# Designing an antibody Fv against an Enterococcus PepSY domain-containing protein

Target sequence: MKRILIGLALLIIFGHTTVGHTASFMNSKKISISVEEAVSIFQTEYPNTDITSLELDRSFGKYYYEIEGVDDSIEYKLTIDAKNKKVKNKEQELLDVEDQGSEQKKIDFSTIISTKQASKIAINHIGKGKTTDWKLDKNLSTTYWEVTVKKIGKTSKVSIDAISGKVLAVEEDD

Starting Fv, numbered sequentially along each chain: VH: QVQLQQPGAELVKPGASVKLSCKASGYTLTSYYMHWVKQRPGHGLEWIGEINPGNGKTNYNEKIQKKATLTADKSSSTAFMQLSSLTSEDSAVYYCARGGPSSAFGVWGAGTTVTVSS VL: DILLTQSPAILSVSPGERVSFSCRASQSVNMFLHWYQQRTNGSPRLLIKYAIILESGIPSRFSGSGSGTDFTLSINSVESEDIANYYCQQTLQKPLTFGSGTKLEIK

Modelled complex:
């Protein structure tokens, strides 16, 4: 059952527990490629495109970036091994006529907080846990990180304003 | 104004090599792939290959005996195609064209006519 | 390799007539099919991209239709400057391939 915590949870200081140094460092051996470097790889492969989403998640024990970007006609998707930089998959799809030339979902990477910062915010809000997955997306005018935090028997997804660091929502799966 | 400048003609002997240039102006060379296309009289248009000037990666038409080597020089904003071991069958017009990896070719050079005289 | 078959090889029409060019792919290229014009002694010029999208700066008398394997380029009122060869191209699968072309002649 999915629980959605929607509300102006004004700066709820959930105890004064230190953000786990272990949570950030436990992923560092499997993730050698920064968001900036993954974006650069995408932009080199697909020059003159606007990135619309970025996801960093696991498949079969390895971390991958999945980056989506558009030109005026095509949506491209690139899958990058987060440790060795190898491109694992390339996909392309023609945009619907209504979506061609749209800038509504373009992400400005110069304005966003890092995955490390987003992880610290998510863990601080949930308490203890391990960050495992990150998704960067834009809804209307809001660019946000969705950070997955795992505890024993519980998974939470924390939505964080990617510019301000404000927690926007929490979704829990039992 | 976006342009691709190619020399008009090259005369070469059989068995020799030639390096064809394609100078980009009015845009940043690394913003697009560069494609090369061969046109022999009576044979239409034949895709030779592409280069991504941003990382130097190339893709060639493997159906054609590989005679071409594609390179790019960011500092001079110039793409190159070297053709080697030339025969009379290599006499053709060679175009460079700007495009993406799966997009149409929106900008073309004027072409270089290569004549291999026996 | 994806073979593009253009027909007919030659179209001969009078000024002001509507003309259509056919391109058929040996397997689906989805919408990744483009049309070029090449005048005598000129470079190819992009007319239509992704089967149906008119390139900026191309006269509105040109249009494209089709998807998958069967594509049509149309000129709704032929003008004398339209004398050229017309080529289709697919960019879905490498190697990229062109059709053999159709020559447009004006009577």
């Amino acid at each position: 059952m999915k629980r959605i915590l929607i509300g102006l949870a004004l700066l709820i200081i959930f105890g004064h527990t230190t953000v786990g140094h272990t949570a950030s460092f436990m992923n560092s051996k499997k993730i050698s490629i920064s968001v900036e470097e993954a974006v650069s790889i995408f932009q080199t492969e697909y020059p003159n495109t606007d990135i619309t989403s970025l996801e960093l998640d696991r498949s079969f024990g390895k971390y991958y970036y999945e980056i989506e970007g558009v030109d005026d006609s095509i949506e491209y998707k690139l899958t990058i091994d987060a440790k060795n930089k190898k491109v694992k998959n390339k996909e392309q799809e023609l945009l619907d006529v209504e979506d061609q030339g749209s800038e509504q979902k373009k992400i400005d990477f110069s304005t966003i907080i890092s995955t490390k910062q987003a992880s610290k915010i998510a863990i601080n809000h949930i308490g203890k846990g391990k960050t495992t997955d990150w998704k960067l997306d834009k809804n209307l005018s809001t660019t946000y990180w969705e950070v997955t935090v795992k505890k024993i028997g519980k998974t939470s997804k924390v939505s964080i304003d990617a510019i301000s660091g404000k927690v926007l929502a929490v979704e829990e799966d039992d | 104004q976006v342009q691709l400048q190619q020399p008009g003609a090259e005369l070469v002997k059989p068995g020799a090599s030639v390096k064809l240039s394609c100078k980009a102006s009015g845009y940043t060379l690394t913003s697009y792939y560069m494609h090369w296309v061969k046109q022999r009289p009576g044979h239409g248009l034949e895709w030779i290959g592409e280069i991504n000037p941003g990382n130097g990666k190339t893709n060639y038409n493997e159906k054609i005996q590989k005679k071409a080597t594609l390179t790019a020089d960011k500092s001079s904003s110039t793409a190159f195609m070297q053709l080697s071991s030339l025969t009379s069958e290599d006499s053709a017009v060679y175009y460079c064209a700007r495009g993406g990896p799966s997009s149409a070719f929106g900008v073309w050079g004027a072409g270089t006519t290569v004549t291999v005289s026996s | 390799d994806i073979l593009l078959t253009q027909s007919p090889a030659i179209l001969s029409v009078s000024p002001g007539e509507r003309v259509s060019f056919s391109c058929r792919a040996s397997q689906s290229v989805n919408m990744f099919l483009h049309w070029y014009q090449q005048r005598t002694n000129g470079s190819p010029r992009l007319l239509i991209k992704y089967a149906i999208i008119l390139e900026s700066g191309i006269p509105s008398r040109f249009s494209g239709s089709g998807s998958g394997t069967d594509f049509t380029l149309s000129i709704n009122s032929v003008e004398s400057e339209d004398i050229a060869n017309y080529y289709c191209q697919q960019t879905l699968q490498k190697p990229l391939t062109f059709g053999s072309g159709t020559k447009l002649e004006i009577k």

All structures and binding outcomes here are computed predictions, and none comes from an assay.

## CDR-H1 and CDR-L1

The first mutant, VH Thr30→Glu, is predicted to be deleterious relative to the starting design. Thr30, in CDR-H1, only grazes target Pro47, and with glutamate there the complex has no reliable pose. So light a contact does little to explain the loss, and threonine stays.

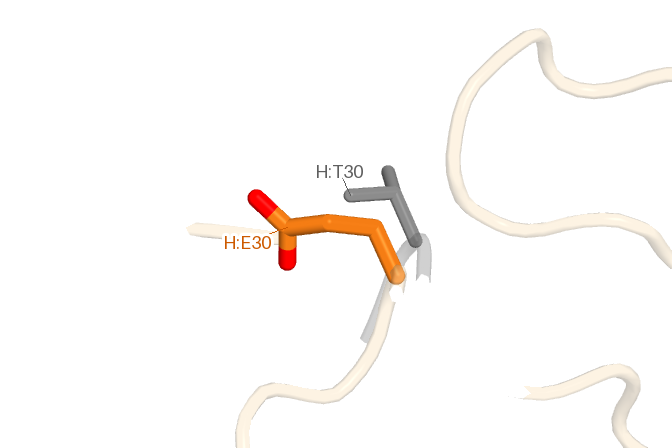
VH Thr30→Glu, with no target residue near enough to draw; close-ups show old side chains in gray, new ones in orange and target residues in blue. The close-ups each come from a single predicted structure, whose polar contacts are dashed; the text goes by what most predictions agree on, which may be fewer bonds.

VL Met31→Gln is favored by the calculation. This CDR-L1 position rests against target Leu94 both before and after the edit, while a salt bridge from VL framework Lys49 to target Asp72 disappears. The contacts do not account for the gain, though glutamine may suit a partly exposed site by offering methylene groups to the leucine and an amide to water. This mutant becomes the best design so far.

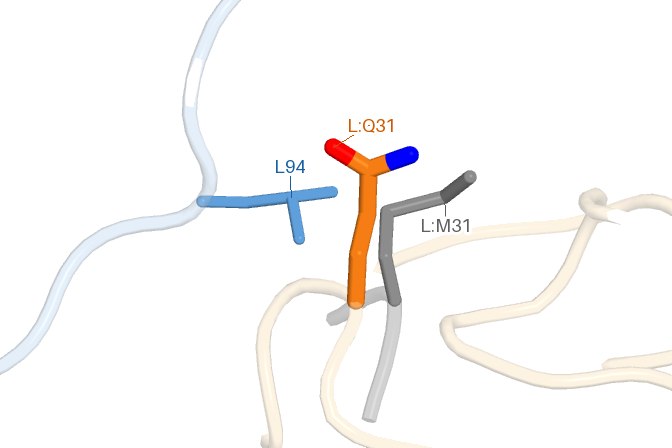
VL Met31→Gln beside target Leu94.

## The light-chain aromatics and CDR-H3

Combining VH Thr30→Ile with VL Tyr50→Gln is expected to hurt badly compared with the best design so far. Tyr50, in CDR-L2, lies against target Ser73, Ile74 and Leu94, whereas Thr30 only brushes target Pro47. The mutant cannot be placed with confidence. Losing a broad ring from a largely hydrophobic patch is a plausible cause, but the effects of the two edits cannot be separated, and neither is kept.

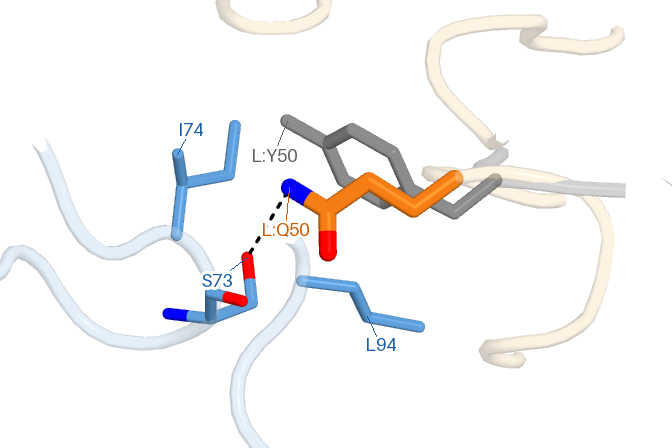
VL Tyr50→Gln with target Ser73, Ile74 and Leu94.

The calculation strongly disfavors VL Phe32→Ser together with VL Tyr50→Phe. Both original rings touch target Ile74, and the mutant has no dependable pose. Serine removes most of the nonpolar surface at CDR-L1 position 32, while phenylalanine at position 50 lacks only the hydroxyl. The first looks the more disruptive, but the pair does not show which matters. Both are dropped.

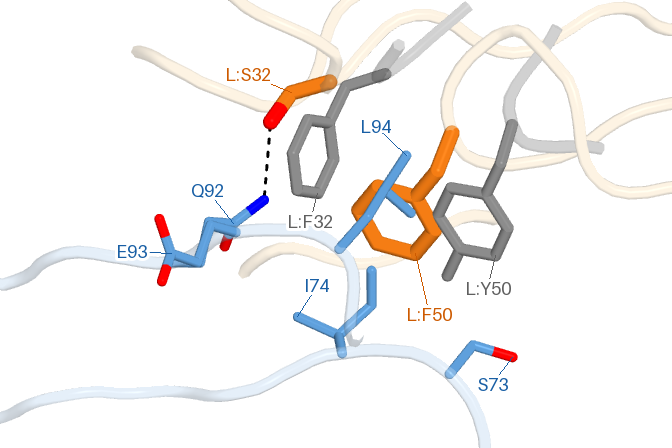
VL Phe32→Ser and VL Tyr50→Phe with target Ser73, Ile74, Gln92, Glu93 and Leu94.

VH Ser103→Arg, in CDR-H3, is predicted to be highly deleterious and is discarded. The serine makes only glancing contact with target Ile74, and the arginine mutant yields no trustworthy complex. A long, charged side chain may be hard to fit next to the hydrophobic surface that the light chain covers.

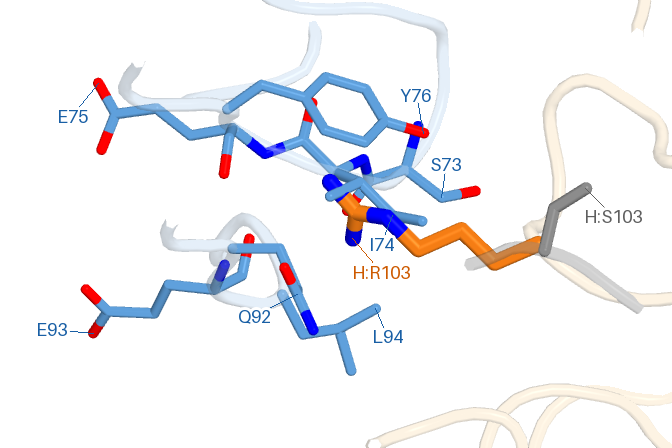
VH Ser103→Arg laid onto the earlier design's pose, with target Ser73, Ile74, Glu75, Tyr76, Gln92, Glu93 and Leu94.

Next door, VH Ser102→Gly is also expected to hurt a great deal. In the best design so far, Ser102 just reaches target Ile74 and Gln92, and with glycine the pose becomes uncertain. Those faint contacts hardly explain the size of the loss. The serine, which stays, may help shape a loop that glycine would make more flexible.

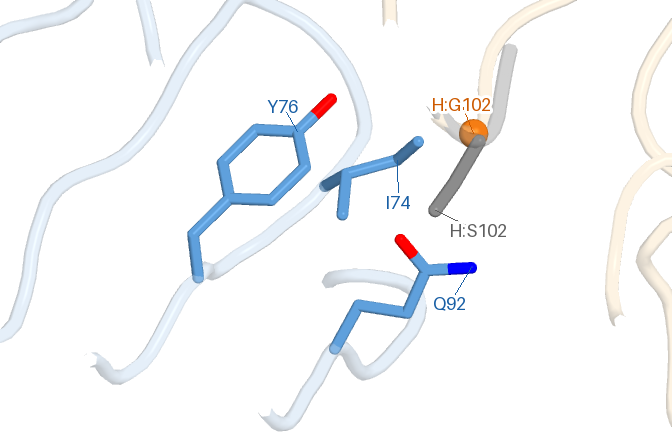
VH Ser102→Gly with target Ile74, Tyr76 and Gln92.

## Aromatic contacts in both chains

The mutant carrying VH Tyr33→Gln and VL Phe32→Lys is heavily disfavored. Tyr33, in CDR-H1, hydrogen-bonds to the backbone and side chain of target Glu45 and lies against Pro47, while Phe32 covers target Ile74. No reliable pose remains once both rings give way to flexible polar side chains. Either edit could be responsible, and neither is carried forward.

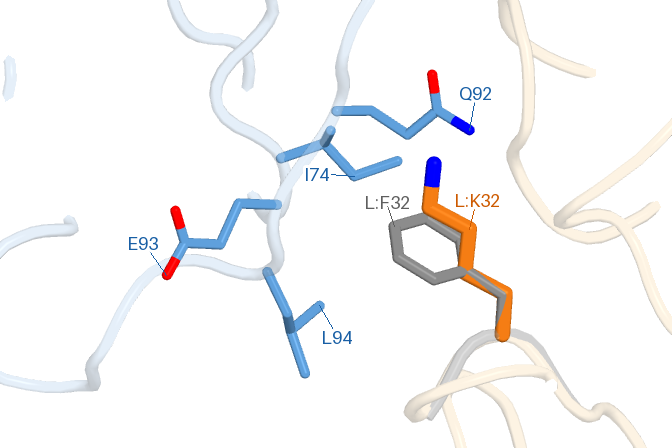
VL Phe32→Lys laid onto the earlier design's pose, with target Ile74, Gln92, Glu93 and Leu94.

VH Ser102→Lys with VL Phe32→Tyr is predicted to be strongly deleterious. Both original residues border target Ile74, Ser102 only lightly, and the mutant's placement is uncertain. Lysine adds length and charge, and tyrosine adds a hydroxyl that could be costly to bury. The pair is dropped without showing whether tyrosine alone would be tolerated.

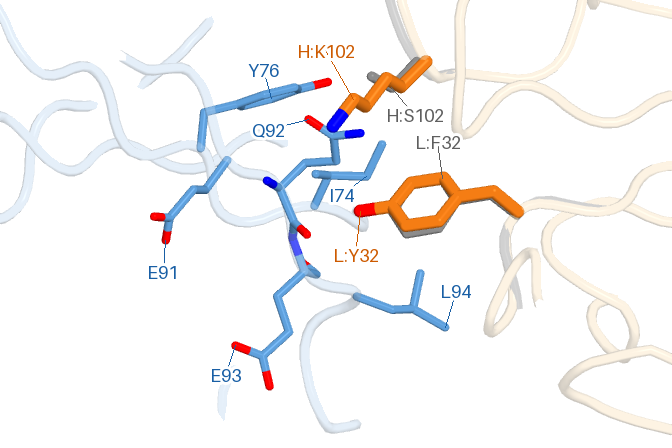
VL Phe32→Tyr and VH Ser102→Lys laid onto the earlier design's pose, with target Ile74, Tyr76, Glu91, Gln92, Glu93 and Leu94.

On its own, VH Tyr33→Thr is expected to hurt severely. The tyrosine's hydrogen bonds to target Glu45 and its contact with Pro47 give way to a complex with no settled pose. Threonine keeps a hydroxyl, but probably lacks both the reach to meet the glutamate and the flat face to cover the proline. Tyr33 is retained.

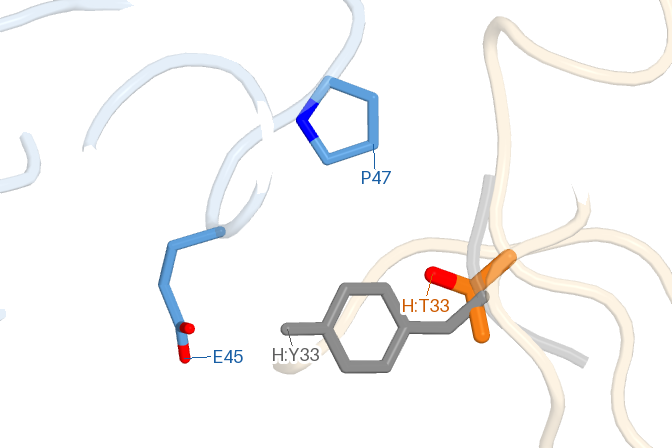
VH Tyr33→Thr with target Glu45 and Pro47.

The calculation also strongly disfavors VL Tyr50→Lys alone. The tyrosine spans target Ser73, Ile74 and Leu94, whereas the lysine mutant has no dependable pose. A narrow, flexible chain ending in a charge is likely a poor cover for this patch, so tyrosine stays.

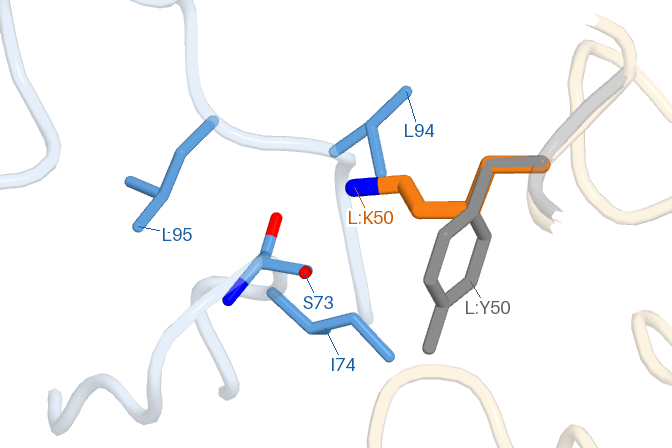
VL Tyr50→Lys laid onto the earlier design's pose, with target Ser73, Ile74, Leu94 and Leu95.

## CDR-H3 at the target's Tyr46–Asn48 loop

VH Gly100→Asn is predicted to be highly beneficial. Glycine makes no consistent contact with the target, but asparagine hydrogen-bonds to the backbone of target Pro47. The neighboring VH Pro101 also gains a backbone hydrogen bond to target Tyr76. The short amide seems well sized to reach the target's main chain, and replacing glycine may steady CDR-H3. This mutant, which retains VL Gln31, is now the best design so far.

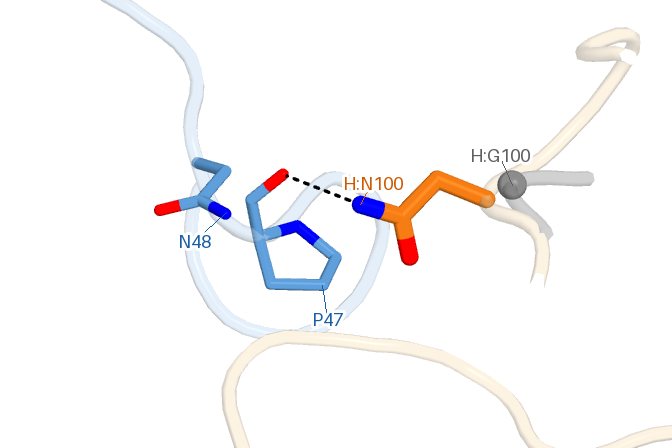
VH Gly100→Asn with target Pro47 and Asn48.

VH Pro101→Phe is expected to hurt greatly. Like proline, phenylalanine rests on target Tyr46, and it also reaches Gln92, to which VH Ser102 now forms a hydrogen bond. However, the backbone hydrogen bond to target Tyr76 is lost, as is a contact between VL Phe32 and target Glu93. The added contacts apparently cannot replace the loop geometry set by proline, which is kept.

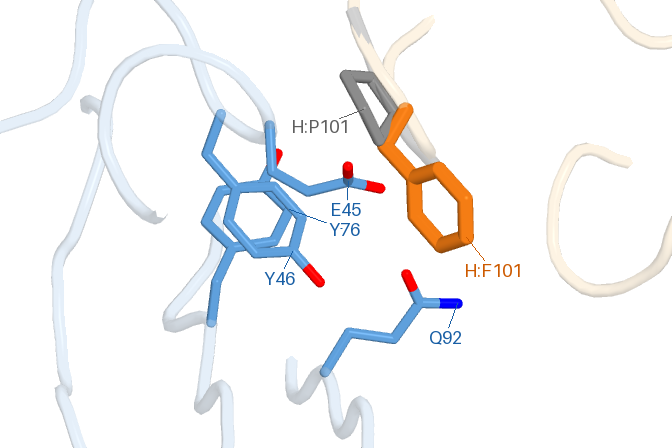
VH Pro101→Phe with target Glu45, Tyr46, Tyr76 and Gln92.

## CDR-H2 and CDR-L2

VH Gly54→Ile together with VL Ile53→Pro is favored by the calculation. In CDR-H2, Gly54 has no lasting target contact, while isoleucine settles against Thr44 on the target's helix and Pro47 in the following loop. In CDR-L2, Ile53 skims target Gln100, and proline makes no steady contact. The new nonpolar packing is a plausible source of the gain, but neither edit is tested alone. Both enter the best design so far.

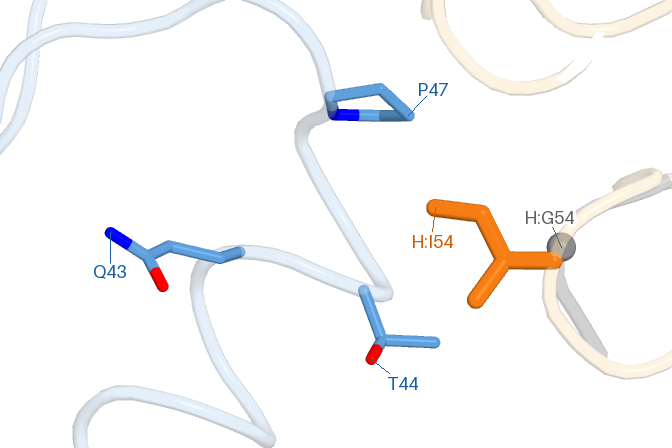
VH Gly54→Ile with target Gln43, Thr44 and Pro47.

VL Tyr50→Trp is predicted to be deleterious, though less so than lysine at this position. Tryptophan touches the same target residues as tyrosine (Ser73, Ile74 and Leu94), so the contacts do not explain the decline. An aromatic face seems to preserve the packing, but the larger indole may fit less comfortably. Tyrosine stays.

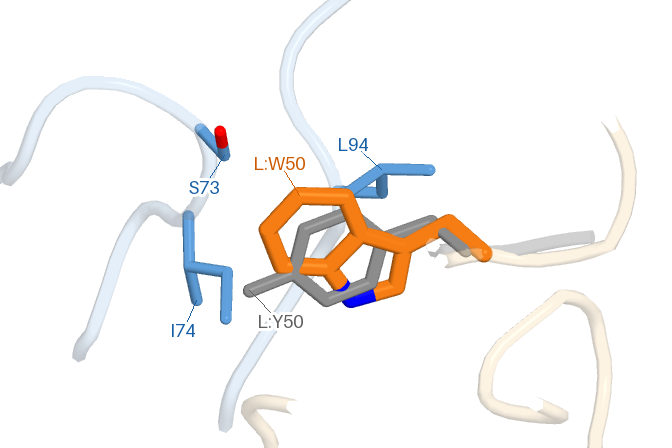
VL Tyr50→Trp with target Ser73, Ile74 and Leu94.

## The complete interface

The best design overall carries VH Gly54→Ile, VH Gly100→Asn, VL Met31→Gln and VL Ile53→Pro. The calculation favors it by a wide margin over the starting design and models its interface with confidence.

Final Fv: VH: QVQLQQPGAELVKPGASVKLSCKASGYTLTSYYMHWVKQRPGHGLEWIGEINPINGKTNYNEKIQKKATLTADKSSSTAFMQLSSLTSEDSAVYYCARGNPSSAFGVWGAGTTVTVSS VL: DILLTQSPAILSVSPGERVSFSCRASQSVNQFLHWYQQRTNGSPRLLIKYAIPLESGIPSRFSGSGSGTDFTLSINSVESEDIANYYCQQTLQKPLTFGSGTKLEIK

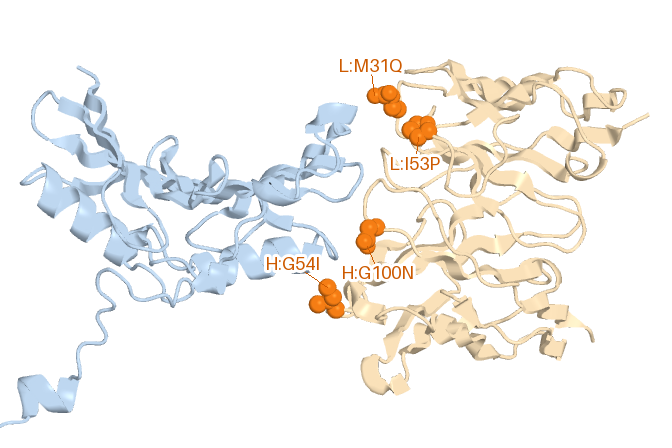
The final complex, with the target in pale blue, the binder in pale orange and side chains that differ from the start as orange spheres.

Around target Thr44 to Pro47, the predictions favor hydrogen bonds to the backbone combined with close packing. VH Asn52 bonds to the main chain of Thr44, VH Tyr33 to that of Glu45 and VH Asn100 to that of Pro47. VH Tyr33 and Ile54 cover Pro47, and VH Ile54 and Asn55 rest on Thr44. The rigid VH Pro101 sits against target Tyr46 and bonds through its backbone to Tyr76.

On the patch formed by target Ser73, Ile74, Gln92 and Leu94, the predictions favor aromatic cover from VL Tyr50 and Phe32, although Phe32 is only ever changed alongside another edit. VL Gln31 is preferred to methionine beside Leu94, and serine is preferred to the alternatives tried at VH 102 and 103.

The predictions argue against shortening VH Tyr33, putting lysine or tryptophan at VL 50, replacing VH Pro101 with a bulky ring, making VH 102 a glycine, and adding glutamate at VH 30 or arginine at VH 103. VH Lys57 remains near the like-charged target Lys90, a possible repulsion that no mutant tests.